# Reading the interface between a minibinder and an RNase H-like domain

The starting design is a 79-residue minibinder that rests two helices against a reverse transcriptase RNase H-like domain-containing protein from Austropuccinia psidii MF-1. The target sequence shown may be just one domain of that protein.

Target: MPDFKLPFKLYTDASGDGFGASLHQVQVLNDKPVEGPISFISRQIKPTEARYGASQMECLCLVWALEELNYFLEGCAFEVITDFTTVKLLLNMKTPKRHMLRWQIAIQENRGNMTIFHKDGNIYKNCRFTKQMAITESY

Starting binder: SKELKLKVAKQYLKMVEARLNGEPYFNEETGETIVFGKDAAANYPFQRKLTPEDEADLKDIIPWLKKKIARLEAEIAAQ

In silico complex, binder last:
């Protein structure tokens, strides 16, 4: 029951053996806001991914969810509830590996429509393209 | 939006090439110029020098970015 004129909410969570994401939407039903589920996706990590650290797994989970749910998200405003500290570290990484550069690009492609919230409810601005990948976050 | 995807891909390509060549990168969105590269890092103590591994990783993404840009340009032109 998605309404493509209303914003979506995307929740992501990476755990030891897999990725999970749930897509929700708040709709007004009987004059009351009601948050309802739209889609749930999950997958197990691949053997090549098992070597990634926890922060890389959180970032990859977000990238994966954006790609898998693109049908709903393309052209729509949406909020992401995830580990924003980890996403911020990725976007400001000084010497990203090739796969992390691809992840940065995937996240930045959505910056016009995406607002990222930290899991504890703190609000953060949309991801913006920055080229100071090394300077302010090196320590 | 295919236009934003194209913009992002072009920005990353310019930045990667500037960093590999040790040339300044001007970010049109922020109005800031960033000086990268091996010699620039010595003059800006907060920027890190590229290792040979870092250079290889940046070089590896360039063909991927160029292919992505060409595809996006073709798709936009076909609209």
């Amino acid at each position: 029951m998605p309404d493509f004129k209303l914003p979506f909410k995307l929740y992501t969570d990476a755990s030891g053996d897999g990725f999970g994401a749930s897509l929700h939407q708040v709709q007004v039903l009987n004059d009351k806001p009601v948050e309802g589920p739209i889609s749930f996706i999950s997958r197990q990590i691949k053997p090549t991914e098992a070597r990634y650290g926890a922060s890389q797994m959180e970032c990859l989970c977000l990238v994966w969810a954006l790609e898998e749910l693109n049908y709903f998200l393309e052209g729509c405003a949406f909020e992401v509830i995830t580990d924003f500290t980890t996403v911020k570290l990725l976007l400001n990484m000084k010497t990203p590996k090739r796969h992390m550069l691809r992840w940065q690009i995937a996240i930045q492609e959505n910056r016009g429509n995406m607002t990222i919230f930290h899991k504890d409810g703190n609000i953060y601005k949309n991801c913006r393209f920055t080229k100071q990948m090394a300077i302010t976050e090196s320590y | 939006s295919k236009e934003l995807k194209l913009k992002v891909a072009k920005q990353y390509l310019k930045m990667v090439e500037a960093r590999l060549n040790g040339e300044p990168y001007f970010n049109e969105e922020t109005g800031e110029t960033i000086v990268f590269g091996k010699d620039a890092a010595a003059n800006y103590p907060f920027q890190r020098k590229l290792t040979p591994e870092d250079e290889a990783d940046l070089k590896d993404i360039i063909p991927w970015l160029k292919k992505k840009i060409a595809r996006l340009e073709a798709e936009i032109a076909a609209q």

All structures and binding outcomes here are computational estimates, and none has been measured.

On the binder's first helix, L4, K5, V8 and Y12 lie along a target helical stretch running from L101 to R111. On its second helix, I61, W64 and L65 cover target L101, R102 and I105. Salt bridges surround this patch, joining binder E29 to target R111, binder D57 to target K97, binder D60 to target R98, and binder K68 to target E109.

Each step makes one or more replacements in the baseline, the best binder so far, and is judged against it.

## The edges of the interface

Step 1, M15K, leaves predicted binding about the same, so the baseline stands. The methionine lies against target F129 and M133, whereas the lysine forms a salt bridge with target E137. The pose shifts and binder Q11 loses its hydrogen bond to target R111, so gains and losses may roughly cancel.

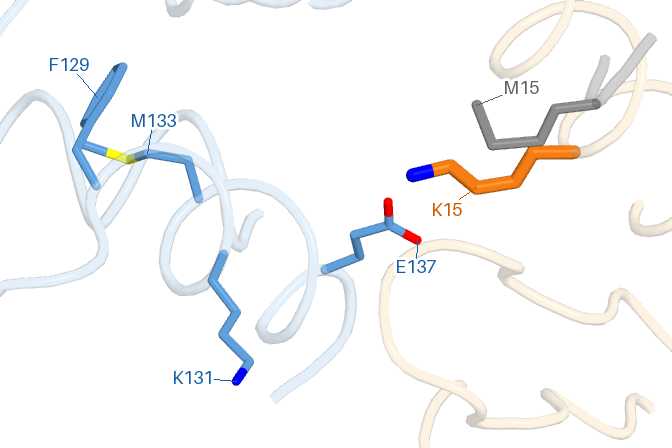
M15K beside target F129, K131, M133 and E137, with the old side chain gray, the new one orange and target residues blue. Throughout, dashed lines are the polar contacts of just the one model drawn; the text counts only contacts that most of the models share.

Step 2, R48E, is predicted to boost binding and becomes the baseline. The loop arginine sits near target K94, another positive charge. Glutamate finds no stable partner, which suggests that relief of repulsion is the benefit. The binder also resettles, bringing its R19 against target T95 and its D54 into a salt bridge with target K97.

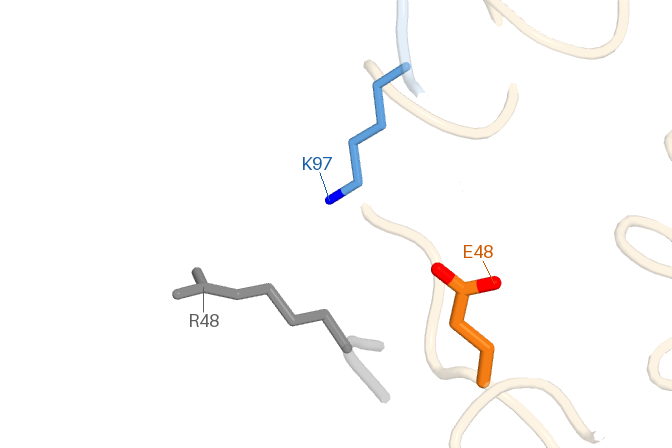
R48E near target K97, with the old binder superimposed on the new pose.

Step 3, L4K, gives a far poorer predicted binder and is dropped. Leucine rests against target R111, while lysine holds no lasting contact. The likely cost is lost nonpolar packing, compounded by a positive charge placed near an arginine.

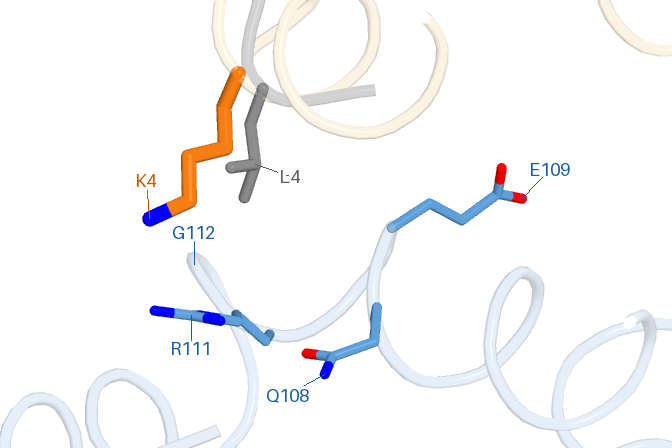
L4K beside target Q108, E109, R111 and G112.

## The central helical patch

With I61F in step 4, the modelled interaction gets stronger, and the replacement is kept. Isoleucine on the second helix touches target L101 and R102, and the larger ring reaches target R98 and I105 as well. It probably fills this surface more fully, since even arginines offer hydrocarbon stems to pack against. Binder D57 also gains a salt bridge and a backbone hydrogen bond with target R98.

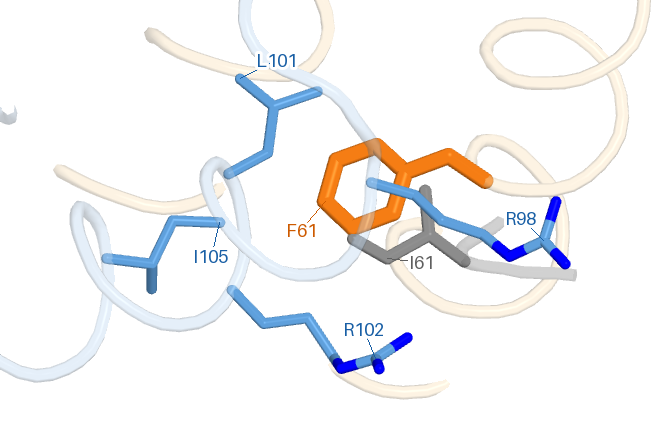
I61F among target R98, L101, R102 and I105.

Step 5, Y12R, is predicted to diminish binding greatly, so tyrosine stays. From the first helix it covers target L101, Q104 and I105 and hydrogen-bonds to that glutamine. The arginine variant cannot be placed reliably, but a charged group seems ill suited to this largely nonpolar patch.

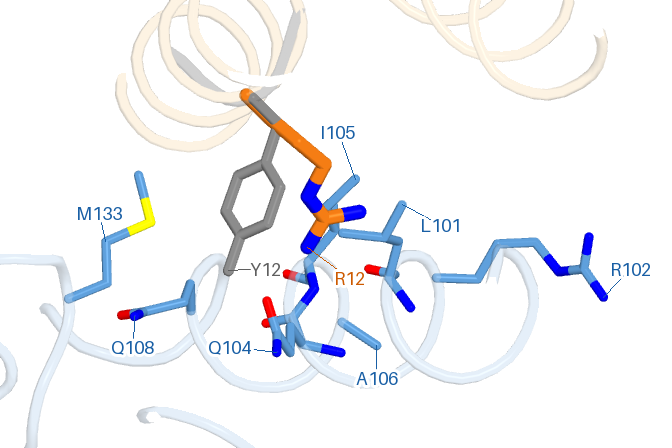
Y12R overlaid on the earlier pose, with target L101, R102, Q104, I105 and Q108 among the residues drawn.

## The binder's loops and neighbouring helix positions

Step 6, V35Y, is superior by the score and becomes the baseline. Valine in this loop has no regular contact with the target, and tyrosine only grazes target K94. Binder V8 gains packing against target E109, but these small changes do not clearly explain the improvement.

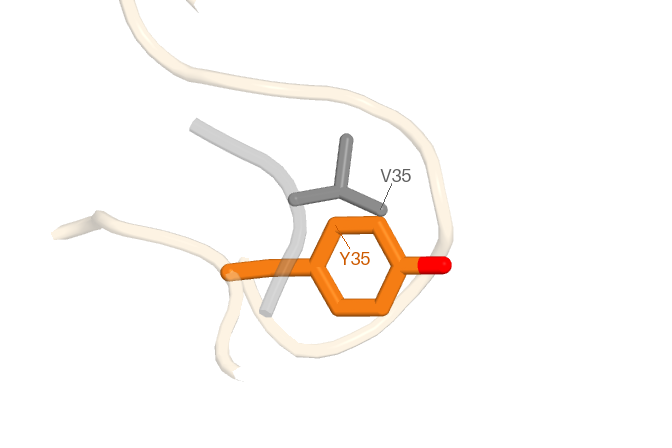
V35Y, with no target residue close enough to draw.

In step 7, Q47L makes the modelled interaction weaker and is set aside. Neither side chain at this loop position engages the target consistently, so the contacts leave the result unexplained.

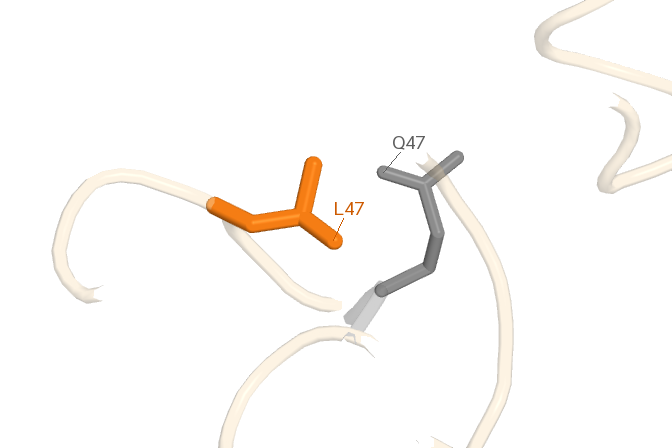
Q47L with the old binder superimposed on the new pose and no target residue in range.

Step 8 combines V16Y+I34M+K38L+D57W and is far inferior by the score, so none is kept. Binder V16, I34 and K38 have little or no target contact, whereas binder D57 holds target R98 through both charge and backbone. Losing that aspartate is a plausible cause, but the variant has no dependable pose and no single replacement can be blamed.

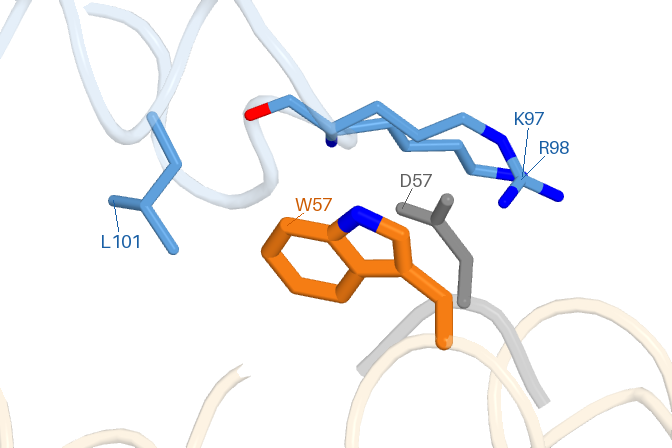
D57W beside target K97, R98 and L101.

Step 9, Y35M, yields a poorer predicted binder, and tyrosine remains. Methionine loses the faint contact with target K94. Tyrosine outperforms both valine and methionine here, perhaps through an effect of its ring on the loop, though the contacts offer little evidence.

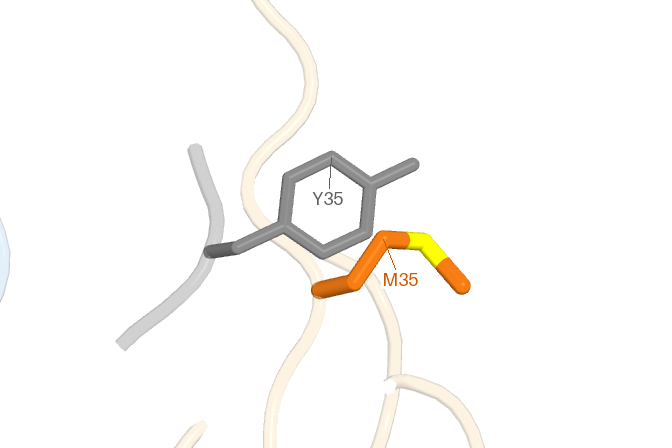
Y35M with the old binder superimposed on the new pose and no target residue nearby.

M15A, in step 10, is predicted to diminish binding and is not retained. In this baseline methionine leans on target Q132. Alanine only brushes target I135 and T136, and in the shifted pose binder R19 leaves target T95. Since lysine is tolerated in the starting design, side-chain length may matter more here than exact chemistry.

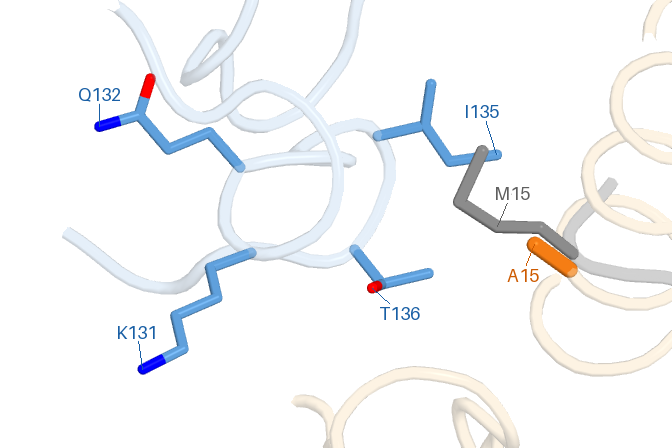
M15A near target K131, Q132, I135 and T136.

With L65R in step 11, the modelled interaction gets much weaker, and the baseline holds. Leucine on the second helix makes only glancing contact with target I105, and the variant has no trustworthy placement. So light a contact hardly explains the loss, and leucine may instead support the binder's own helix packing.

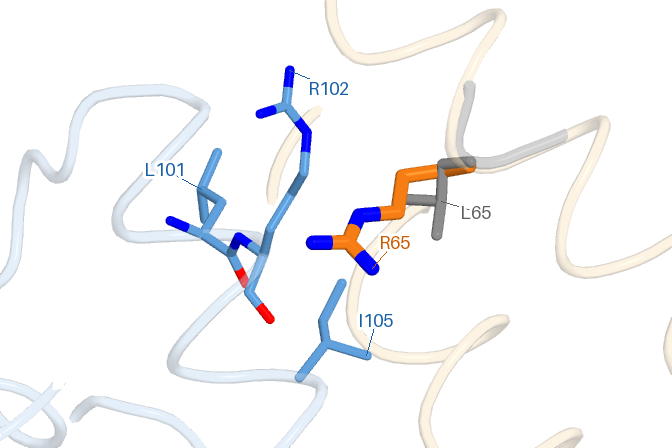
L65R overlaid on the earlier pose, near target L101, R102 and I105.

## The charged rim and its surroundings

Step 12, E29Q, is inferior by the score and is dropped. The binder's loop glutamate forms a salt bridge with target R111, and the similarly sized but neutral glutamine offers only a hydrogen bond. This suggests that the charge matters, although the pose also moves and binder D57 and D60 lose polar contacts with target R98.

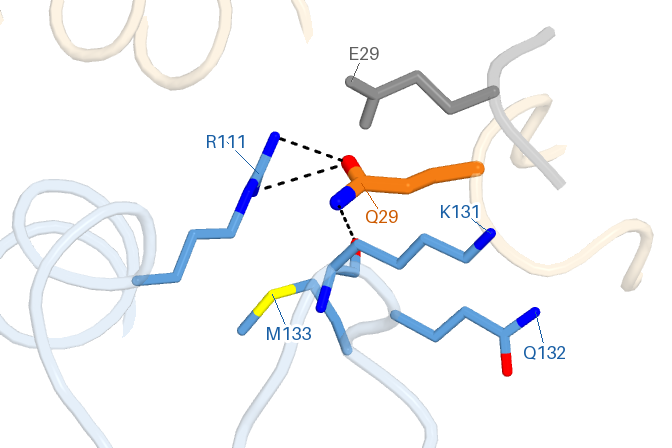
E29Q with target R111, K131, Q132 and M133.

Step 13, R19K, is predicted to diminish binding sharply, so arginine stays. Arginine on the first helix lies against target T95, while lysine instead hydrogen-bonds to the backbone of target P96. Binder D57 also loses its hydrogen bond to the backbone of target R98. Positive charge alone appears insufficient, and arginine's reach and broad, flat tip may be what count.

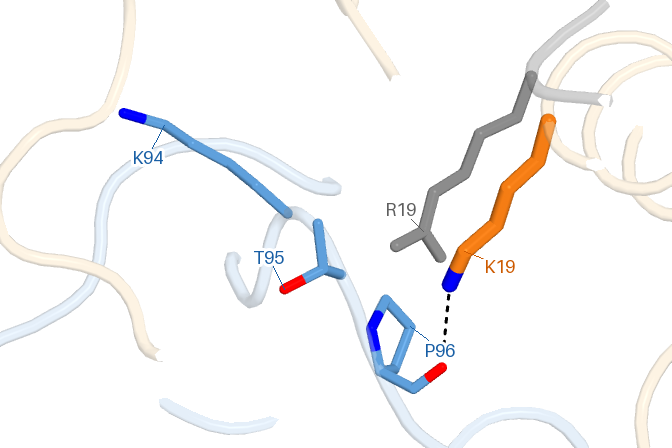
R19K beside target K94, T95 and P96.

In step 14, L4R produces a poorer predicted binder and is discarded. Arginine hydrogen-bonds to the backbone of target Q108 and touches target E109, but trades leucine's packing on target R111 for a close approach of like charges. Its new contacts may explain why it costs less than lysine, yet neither positive residue matches leucine.

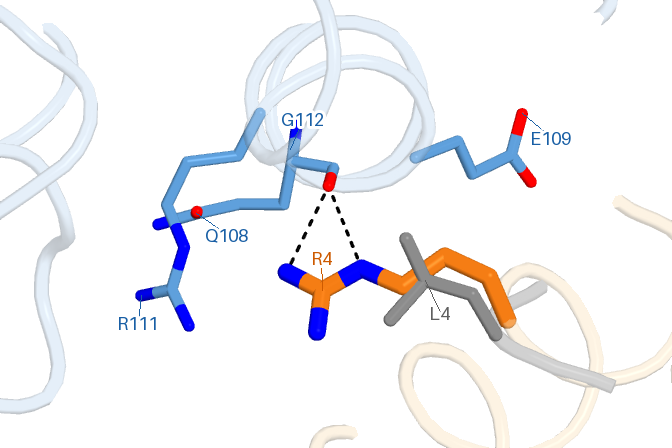
L4R beside target Q108, E109, R111 and G112.

Step 15, Y25F, is about level by the score, and the baseline keeps tyrosine. Neither ring at this strand position maintains a target contact in the current pose, so the hydroxyl seems to contribute little.

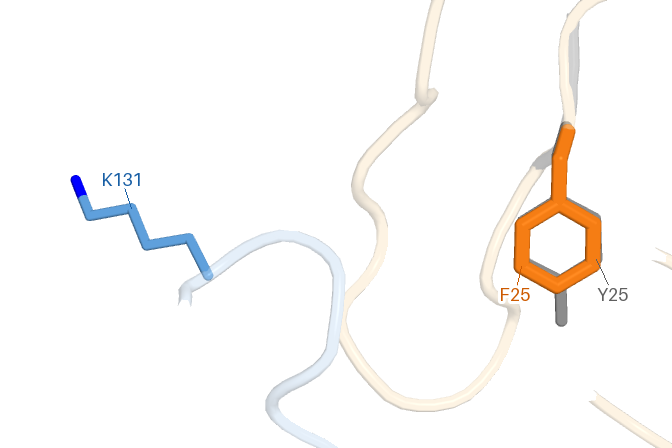
Y25F near target K131.

Step 16, K5Y, makes the modelled interaction far weaker and is not carried forward. Lysine near the start of the first helix forms a salt bridge with target E74 and lies against target E109. The variant's pose is too uncertain to interpret, but this acidic corner plausibly favors a flexible positive side chain over a neutral ring.

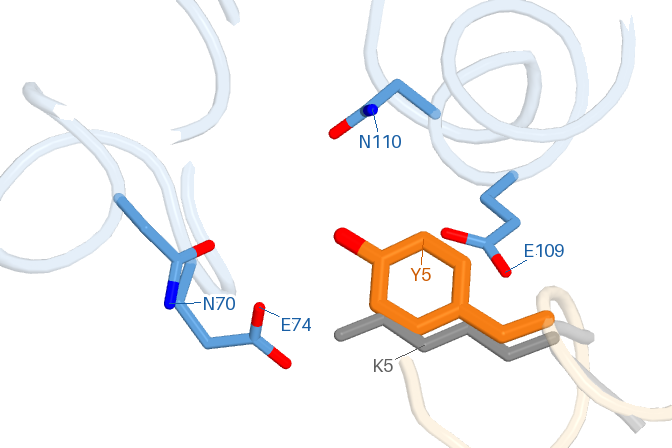
K5Y overlaid on the earlier pose, near target N70, E74, E109 and N110.

## The target loop from K94 to R98

Step 17, E29D+F36Y+A41P+F61Y, gives a better predicted binder, and all four replacements enter the baseline. Binder D29 preserves the salt bridge with target R111, and position 41 has no stable target contact either way. Where binder F36 only skims the target, Y36 hydrogen-bonds to the backbone of target K94 and rests on target T95. Binder Y61 gives up target I105 but adds hydrogen bonds to the backbone of target R98 and R102.

As the pose shifts, binder R19 gains hydrogen bonds to the backbone of target T95 and P96, and binder E32 pairs with target K94. Binder D57 and D60 lose their salt bridges to target R98. The new backbone bonds may outweigh those losses, but no replacement can be credited individually.

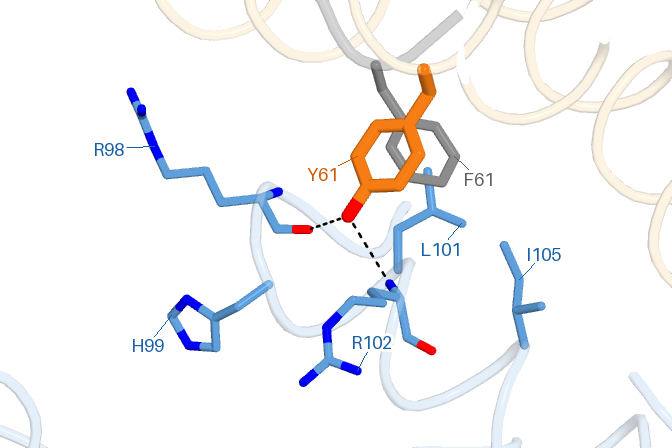
F61Y among target R98, H99, L101, R102 and I105.

Step 18, R19H, is far inferior by the score, and arginine remains. Histidine still touches target T95 but loses the backbone hydrogen bonds to target T95 and P96, while binder Y36 loses its bond to target K94. Like lysine, histidine seems unable to reproduce arginine's reach and shape against this loop.

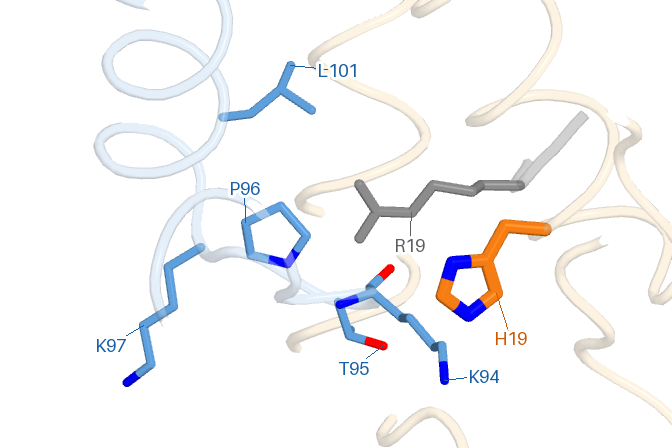
R19H beside target K94, T95, P96, K97 and L101.

D57I, in step 19, is predicted to diminish binding and is dropped. Isoleucine still lies against target R98, but its side chain cannot make aspartate's hydrogen bond to that residue's backbone. Binder D54 also loses packing against target K97. Nonpolar contact alone appears insufficient here.

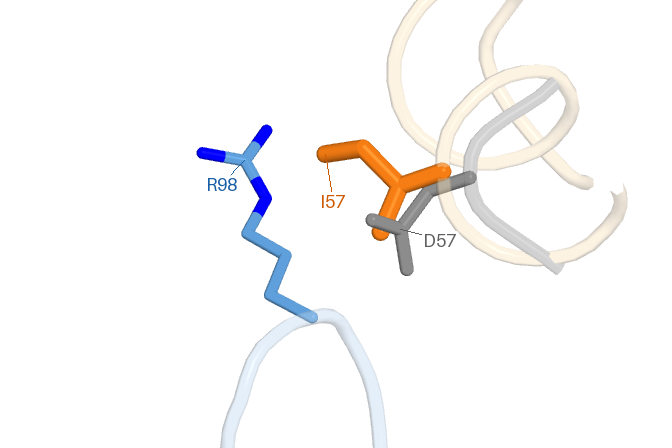
D57I beside target R98.

## What this target wants from a binder

The best design is the baseline from step 17, a far better predicted binder than the start, with a confidently modelled interface. Relative to the start, it carries E29D+V35Y+F36Y+A41P+R48E+I61Y.

Final binder: SKELKLKVAKQYLKMVEARLNGEPYFNEDTGETIYYGKDAPANYPFQEKLTPEDEADLKDYIPWLKKKIARLEAEIAAQ

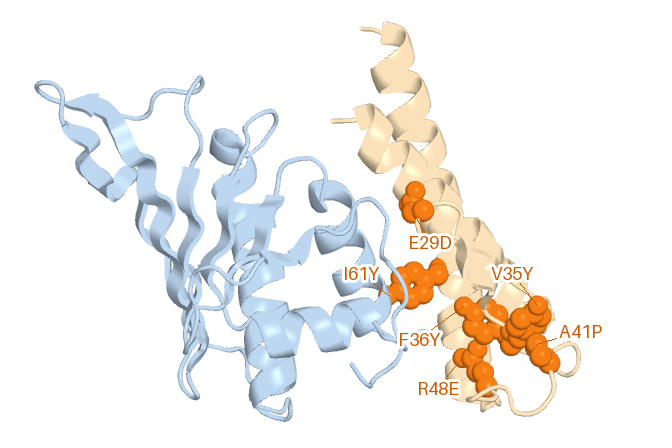
The whole final complex, with the target pale blue, the binder pale orange and side chains that differ from the start as orange spheres.

The predictions favor aromatic side chains over the target helix around L101 and I105. Binder position 12 prefers tyrosine to arginine, and position 61 suits a ring, with phenylalanine helping alone and tyrosine tested only in combination. Nearby, they favor leucine at binder positions 4 and 65, and a long side chain at 15.

Along the target's basic K94 to R98 loop, they favor acidic partners and hydrogen bonds to the backbone. Binder R19, Y36 and D57 supply those bonds, binder E32 and D54 supply salt bridges, and glutamate is preferred to arginine at binder position 48. Elsewhere, they favor an acid at binder position 29, facing target R111, and lysine at binder position 5, by target E74 and E109. Binder Y35 and Q47 are also preferred, for reasons the contacts leave unclear.

The changes to avoid, by these predictions, are positive charges at binder positions 4, 12, 48 and 65, neutral replacements for the charges at 5, 29 and 57, alanine at 15, and lysine or histidine in place of binder R19.